Mutations at the interface of a minibinder with XisI

The target is the XisI protein of a Nostoc species.

Target sequence: MDRVDRYRQNVRDFLENFAADDPEAQLIFDNERDRYLVMHNGWRGEYRIYGCAMQLDLIEGKVWIQHNSTEIFIDRELIGRGVAPQDIVLGFRSPSVRERLAAALLKDVGNKP

Starting binder, an 82-residue minibinder: MKRFRIYLIRDLPDGSQTLASVSGSTPARALANLDRAQADIPPALAAAVKRAVASVDPDYEGKVPFELDGVRYVVLIERVER

Predicted complex (target, then binder):
């Protein structure tokens, strides 16, 4: 199983595990386009419930965390499942923030294990 | 493991709309993720959501209505547990 196929499996397994105890969670997996979402869609009386709990994409061999409305550290969960840290992108941050985080990480790796 | 889910709902005369949802082990931990869940939430609205959640007991489930700048909102707090 090549690296990207492993990442697809890791992403699906993580999201399935996250949603397993929530009967209202809707898993929406597009394996052709590599878009993986957990959605809630329904009603509470007259109030409309509609939103995304998580969205993970695979783009150019990397796992993009596009949306995370939870307290879960998705990057840590993915690393624990076998996704290399350098292959994880914080897509919910702007490009400029991601550049600053990348620079800080490079500095930390050079100074600490 | 999530135990609480919080929805921010705008309650308009012609219907309601979920603006954001967050979850976490406590309501406070769920709200810590509000800016990631909806990057364009105005700061005044985010502060009002936090005040609404702080106005109830930590184990509360239900609706916390509030108004900001003439617009009605509801914070819906529910438990996600077995």
């Amino acid at each position: 199983m090549d690296r990207v196929d492993r990442y697809r499996q890791n992403v699906r397994d993580f999201l399935e595990n996250f949603a397993a105890d929530d009967p209202e969670a809707q898993l929406i997996f597009d394996n052709e386009r590599d878009r993986y979402l957990v959605m809630h869609n329904g009603w509470r009386g007259e109030y409309r419930i509609y939103g995304c709990a998580m969205q993970l994409d695979l783009i150019e061999g990397k796992v993009w965390i596009q949306h995370n409305s939870t307290e879960i550290f998705i990057d840590r969960e993915l690393i624990g499942r076998g996704v290399a840290p350098q292959d994880i992108v914080l897509g919910f941050r702007s490009p400029s923030v991601r550049e600053r985080l990348a620079a800080a990480l490079l500095k930390d790796v050079g100074n600490k294990p | 493991m999530k135990r609480f889910r919080i929805y921010l709902i705008r309650d308009l005369p012609d219907g309601s709309q979920t603006l954001a949802s967050v979850s976490g082990s406590t309501p406070a931990r769920a709200l810590a993720n509000l800016d990631r869940a909806q990057a364009d939430i105005p700061p005044a609205l985010a502060a009002a959501v936090k005040r609404a959640v702080a106005s109830v007991d930590p184990d509360y489930e239900g609706k916390v209505p509030f108004e900001l700048d003439g617009v009605r909102y509801v914070v819906l707090i529910e438990r996600v547990e077995r």

All structures and changes in binding described here are computed, and none is measured.

The first trial makes p.Ile9Asn in the starting binder, which serves as the reference, the best design so far. Ile9, on the first strand, rests against target Tyr47. The variant is predicted to bind about as tightly as the reference and is not kept. Asn9 trades the ring contact for a hydrogen bond to the target Arg48 backbone. Binder Ser16 loses its bond to the target Glu46 backbone, but binder Leu76 reaches Tyr47, so gains may offset losses.

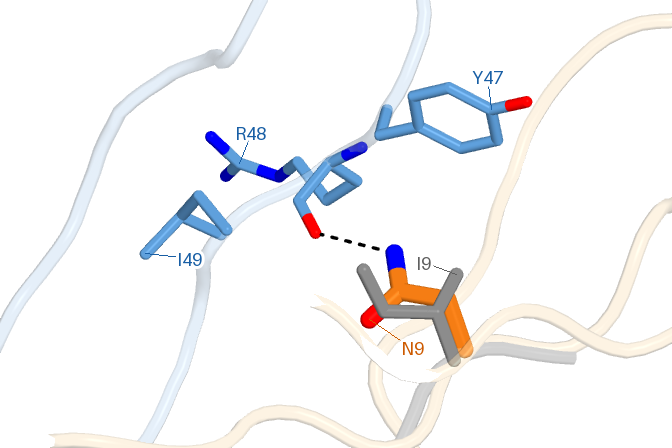
Binder mutation p.Ile9Asn beside target Tyr47, Arg48 and Ile49, with the old side chain gray, the new one orange and target residues blue. In every panel, a dashed line is a polar contact in that particular model; the text counts only contacts that most of the models share.

The next trial, p.Ile9Met, replaces the same contact with target Tyr47. Introducing it is expected to lower binding. The complex cannot be modelled reliably, so contacts offer no explanation; a longer, more flexible side chain may fit poorly here.

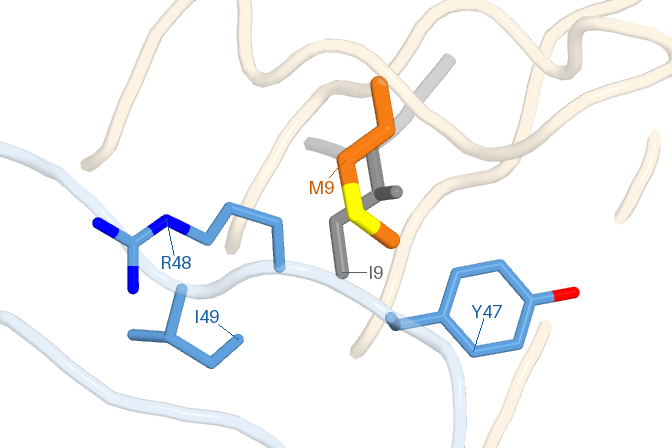
Mutation p.Ile9Met near target Tyr47, Arg48 and Ile49.

Mutations p.Tyr7Leu and p.Ala37Tyr alter a first-strand residue touching target Ile49 and a loop residue touching target Ser69. For this variant, predicted affinity declines. Its placement on the target is uncertain, and the loss of one aromatic ring cannot be separated from possible crowding by another.

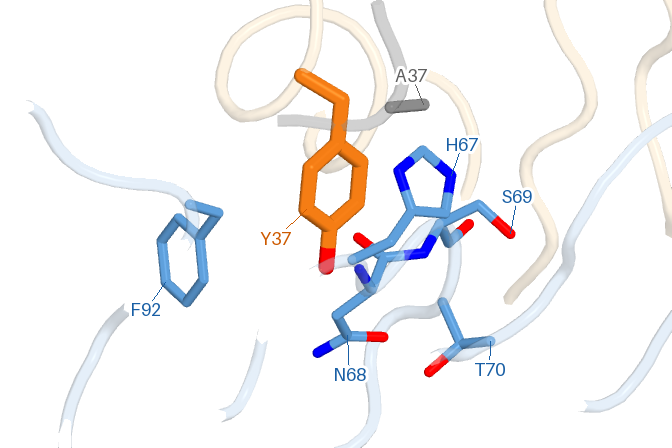
Mutation p.Ala37Tyr near target Ser69, Thr70 and Phe92, with the variant laid onto the earlier design's pose.

In the binder's first helix, p.Asn33Val removes a hydrogen bond to the target Thr70 backbone. Against the reference, the variant wins on predicted affinity by a wide margin and becomes the new reference. Val33 lies against target Ser69, Thr70 and Glu71, although binder Arg36 leaves target Phe92. A compact nonpolar group probably covers this loop well, without the cost of stripping water from an amide.

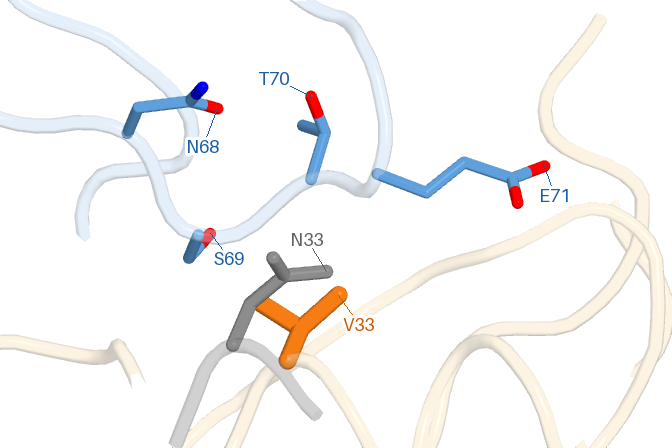
Mutation p.Asn33Val beside target Ser69, Thr70 and Glu71.

A turn earlier in that helix, p.Arg29Asn replaces an arginine that lies along target Glu71 and forms a salt bridge with it. The variant should bind about as avidly as the reference, which stands. Asn29 hydrogen-bonds to Glu71, and binder Arg82 gains contact with target Asp21. A neutral polar partner appears sufficient for this glutamate.

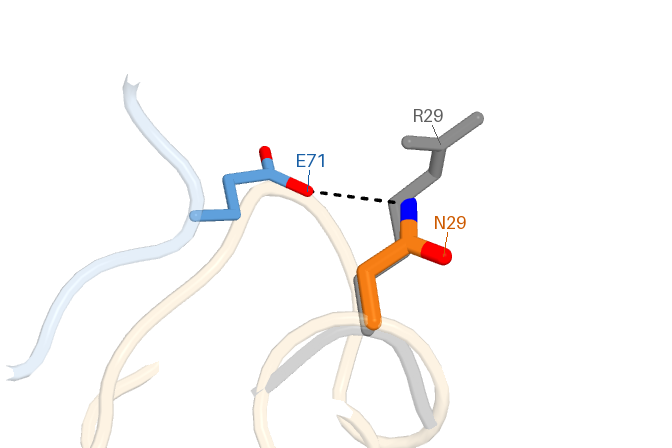
Mutation p.Arg29Asn beside target Glu71.

Mutation p.Arg36Glu reverses the charge of a loop residue that hydrogen-bonds to the target Thr70 backbone. With it present, the binder's predicted hold stays much the same, and it is not adopted. Glu36 only grazes target Arg93, suggesting that the original bond contributes little.

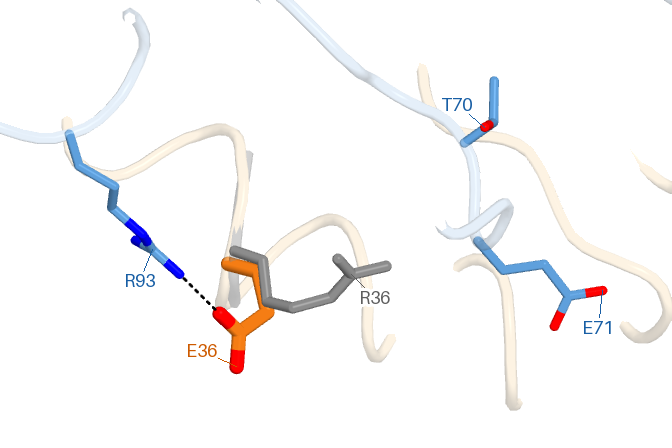
Mutation p.Arg36Glu near target Thr70, Glu71 and Arg93.

The following trial pairs p.Val22Leu, at a second-strand site just within reach of target Ser69, with p.Lys63Trp, at a third-strand site against target Tyr47. This binder is predicted to bind far more loosely. Leu22 remains marginal, while Trp63 meets target Arg44 and Tyr47. Binder Asp11 and Ser21 gain contacts, but binder Arg3 loses its salt bridge with target Asp21, and Val33 leaves target Glu71. The added bulk may shift the fit, though neither mutation can be singled out.

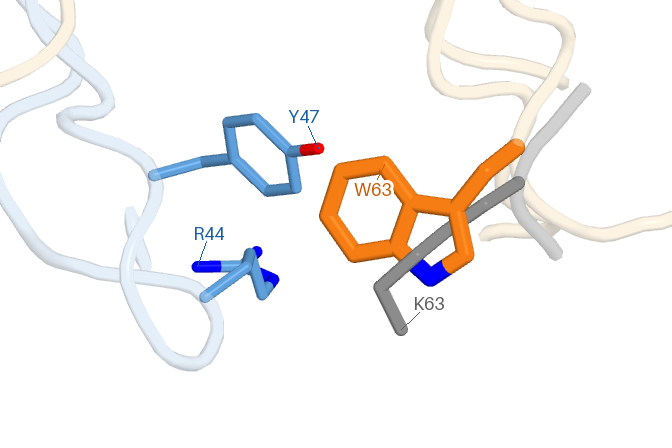
Mutation p.Lys63Trp beside target Arg44 and Tyr47.

Next come p.Lys2Trp and p.Glu78Asp. Binder Lys2 touches target Phe18 and Asp22, bonds to the Phe18 backbone and pairs with Asp21; Glu78, on the fourth strand, pairs with target Arg44 near Glu24. Introducing both is expected to lower binding. Asp78 keeps the salt bridge, whereas Trp2 finds no lasting partner and binder Arg3 loses target Asp21. Losing positive charge beside an acidic patch is the likelier cause, though it is not isolated.

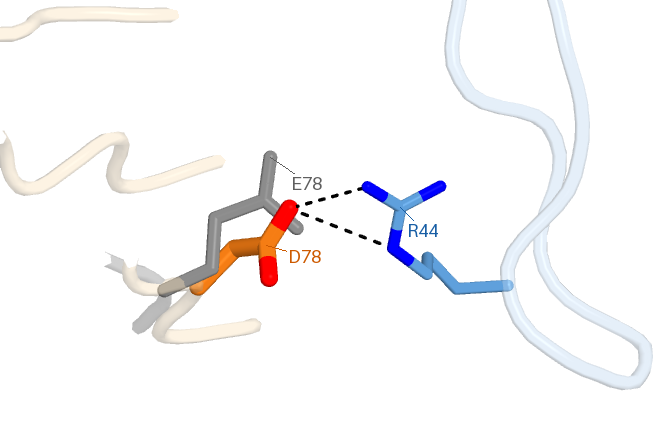
Mutation p.Glu78Asp beside target Arg44.

Mutations p.Thr18Val and p.Val22Pro both fall on the second strand. Binder Thr18 bonds to the backbone of target Arg48 and Tyr50 and rests against Tyr50, while Val22 skims target Ser69. The variant's computed affinity declines. Val18, lacking a hydroxyl, gives up those bonds and touches target Ile49 instead. Pro22 stays peripheral, but proline suits strands poorly, so either mutation could outweigh the contacts that binder Ser21 and Arg36 gain.

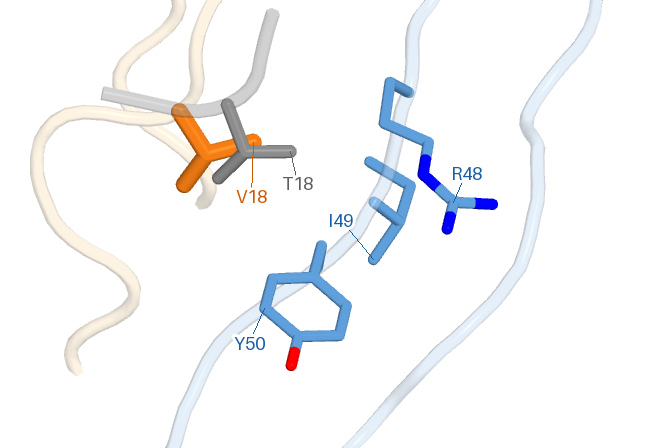
Mutation p.Thr18Val beside target Arg48, Ile49 and Tyr50.

With p.Lys2Glu and p.Arg29Pro, the binder gives up residues that form salt bridges with target Asp21 and Glu71, respectively. Against the reference, the variant loses heavily on predicted affinity. No dependable model of the complex emerges. Glu2 could be repelled by target Asp21 and Asp22, and Pro29 could distort its helix.

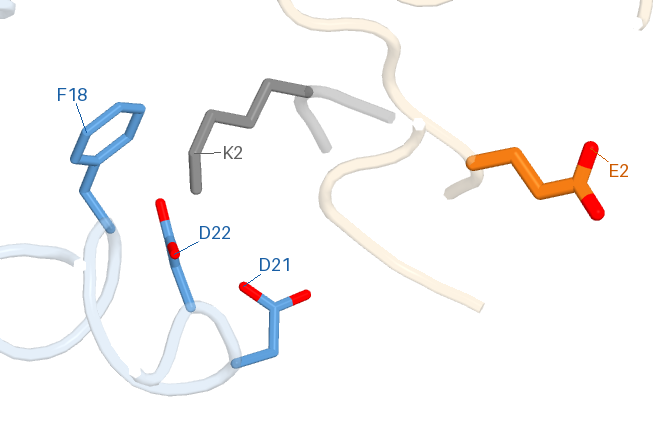
Mutation p.Lys2Glu near target Phe18, Asp21 and Asp22, with the variant laid onto the earlier design's pose.

Mutations p.Asp11Val and p.Ser21Leu change lightly engaged residues, the former on the first strand near target Tyr47, the latter on the second near target Cys52 and Ser69. This binder should bind more avidly, and it becomes the reference. Val11 remains marginal, but Leu21 settles against target His40, Gly51 and Ala53, with its backbone bonding to target Ser69. Binder Tyr7 replaces Arg5 in bonding to His40, and binder Gln38 bonds to the target Asn68 backbone. Leucine plausibly fills space that serine left open, although Val11 may contribute.

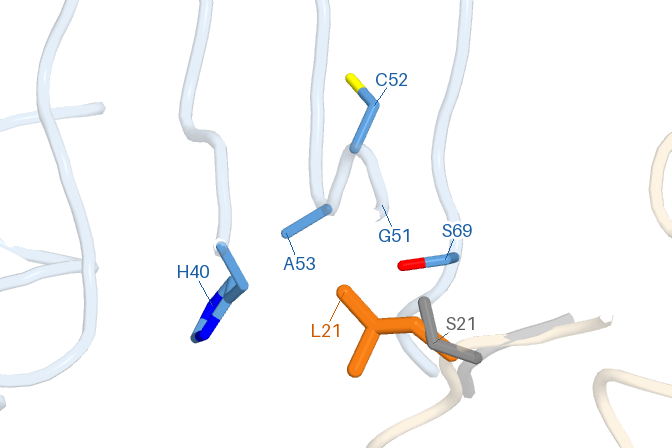
Mutation p.Ser21Leu among target His40, Gly51, Cys52, Ala53 and Ser69.

Mutation p.Ile9Asn is now tried on this reference, where Ile9 still rests against target Tyr47. With it present, the predicted hold loosens. As before, Asn9 bonds to the target Arg48 backbone and binder Ser16 loses its bond to target Glu46. This time binder Leu76 already touches Tyr47, so the earlier compensation may be unavailable. A mutation that is neutral in one background need not be so in another.

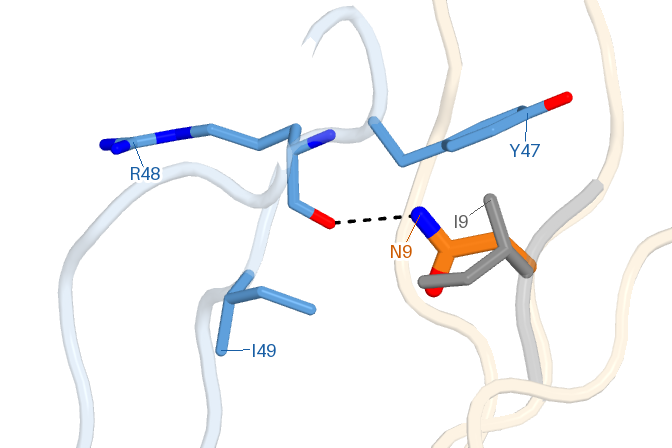
Mutation p.Ile9Asn in the updated reference, beside target Tyr47, Arg48 and Ile49.

Mutations p.Ile9Leu and p.Val33Asn replace residues lying against target Tyr47 and against target Ser69 and Thr70, respectively. The variant is predicted to bind far more loosely. Its contacts cannot be modelled with confidence. Reversing the earlier gain at position 33 probably accounts for much of this, leaving the effect of Leu9 unknown.

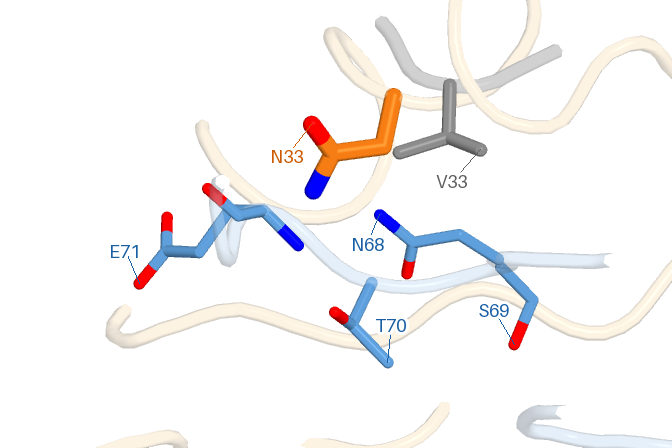
Mutation p.Val33Asn near target Ser69, Thr70 and Glu71.

Mutation p.Tyr7Arg replaces the ring that bonds to target His40 and touches target Ile49. Introducing it is expected to lower binding sharply. Arg7 keeps both contacts and adds a salt bridge with target Glu24, but approaches the like charge of target Arg44. Binder Leu21 loses target His40 and Ser69, and binder Ser16 leaves target Tyr47. Repulsion and the loss of a rigid ring may unsettle the neighbouring strand.

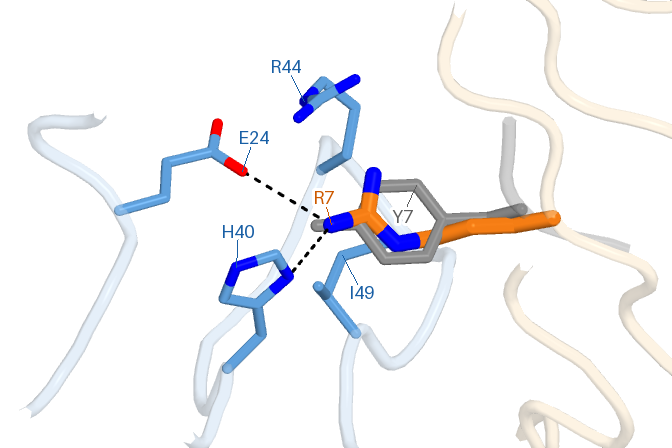
Mutation p.Tyr7Arg among target Glu24, His40, Arg44 and Ile49.

Mutations p.Arg3Leu and p.Gln38Val alter separate loops. Binder Arg3 touches target Phe18, bonds to its backbone and pairs with Asp22; Gln38 bonds to the target Asn68 backbone and meets Phe92. For this variant, predicted affinity declines steeply. Leu3 makes no stable contact, and Val38 only brushes target His67, Asn68 and Phe92. Both lack the reach and hydrogen-bond donors of the originals, and either could be responsible.

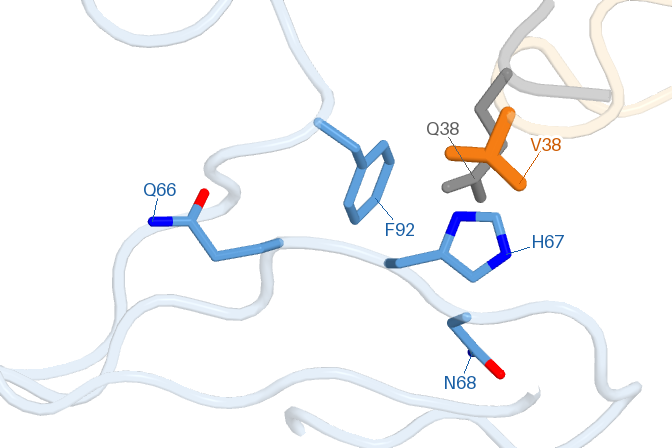
Mutation p.Gln38Val near target His67, Asn68 and Phe92.

Mutations p.Arg79Glu and p.Glu81Arg exchange charges near the binder's C terminus. Arg79, on the fourth strand, has no steady partner, and Glu81, in the tail, grazes target Asp21. Against the reference, the variant wins on predicted affinity and takes its place. Glu79 stays unengaged, Arg81 lightly touches target Asp21 and Pro23, and binder Val33 regains contact with target Glu71. These contacts explain little, though moving positive charge toward the acidic patch may help.

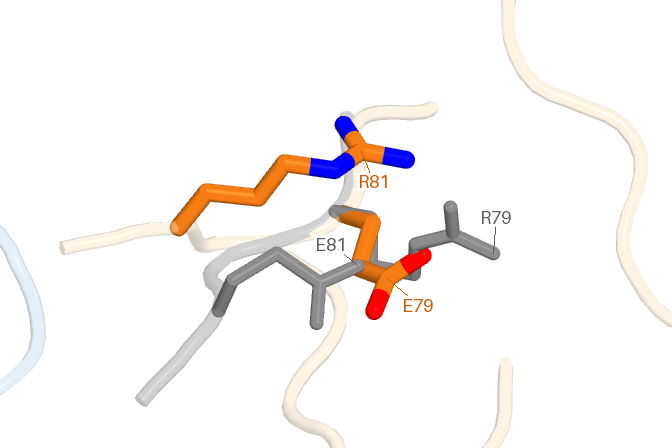
Binder mutations p.Glu81Arg and p.Arg79Glu, with no target residue close enough to be drawn.

Mutation p.Gln38Glu charges a loop residue that now touches target His67 and Phe92 and bonds to the Asn68 backbone. The variant should bind about as avidly as the reference and is not retained. Glu38 keeps only Phe92, and binder Ser16 loses its bond to target Glu46. Side-chain length may matter more here than the amide.

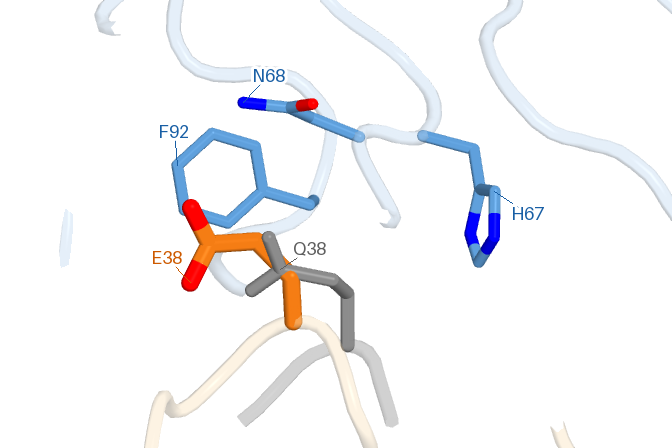
Mutation p.Gln38Glu beside target His67, Asn68 and Phe92.

The same p.Gln38Glu is then combined with p.Lys63Pro, which replaces the lysine against target Tyr47. With both present, the predicted hold is about the same, and the reference stands. Glu38 touches target Asn68 and Phe92, Pro63 scarcely reaches Tyr47, and binder Arg36 gains a bond to the target Glu71 backbone. The lysine's contact seems dispensable.

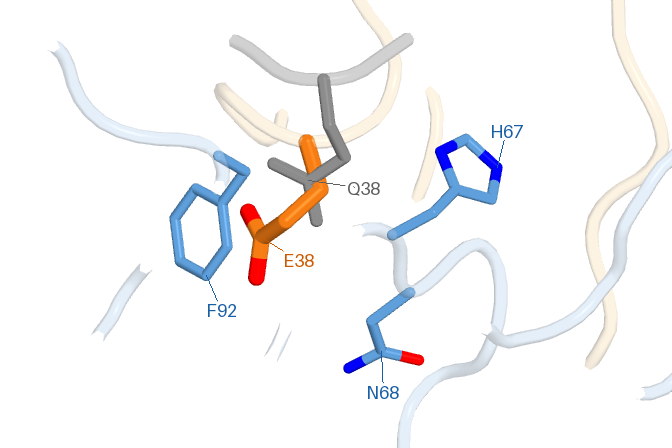
Mutation p.Gln38Glu in the double variant, beside target His67, Asn68 and Phe92.

The best design overall carries p.Asp11Val, p.Ser21Leu, p.Asn33Val, p.Arg79Glu and p.Glu81Arg. It is predicted to bind far better than the starting binder, with a confidently modelled interface.

Final sequence: MKRFRIYLIRVLPDGSQTLALVSGSTPARALAVLDRAQADIPPALAAAVKRAVASVDPDYEGKVPFELDGVRYVVLIEEVRR

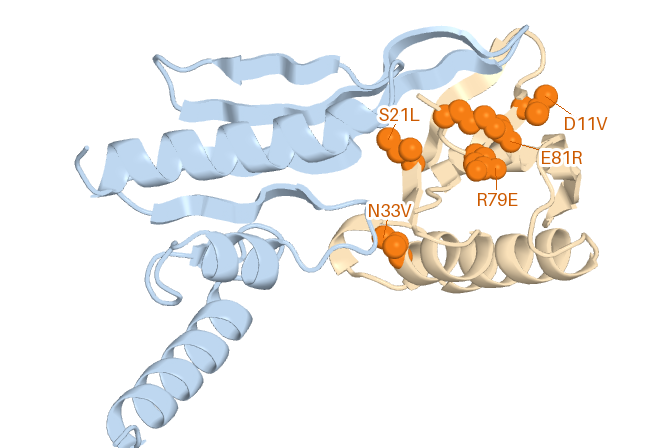
The whole final complex, with the target pale blue, the binder pale orange and side chains that differ from the start as orange spheres.

For this target, the predictions favor nonpolar side chains of the right size: valine at binder position 33 against the target's Ser69 to Glu71 loop, the clearest single gain; probably leucine at 21 against target His40 and Ala53; and isoleucine at 9 against target Tyr47. They favor Tyr7 beside target His40 and Ile49. The best model also retains hydroxyls at binder positions 16 and 18, which bond to the target backbone between Glu46 and Tyr50, and backbone pairing of binder Ser23 with target Ser69 and Glu71. Basic residues at both binder termini, including Arg3, Arg5 and Arg82, appear to suit the region around target Asp21, Asp22 and Glu24, while binder Glu78 complements target Arg44.

Binder positions 29, 36 and 38 tolerate the polar replacements tried. The predictions disfavor arginine at 7, asparagine at 33, and methionine or, depending on the background, asparagine at 9. On the weaker evidence of paired mutations, they also disfavor removing positive charge at 2 or 3, losing the hydroxyl at 18, adding bulk at 22, 37 or 63, and placing proline at 22 or 29.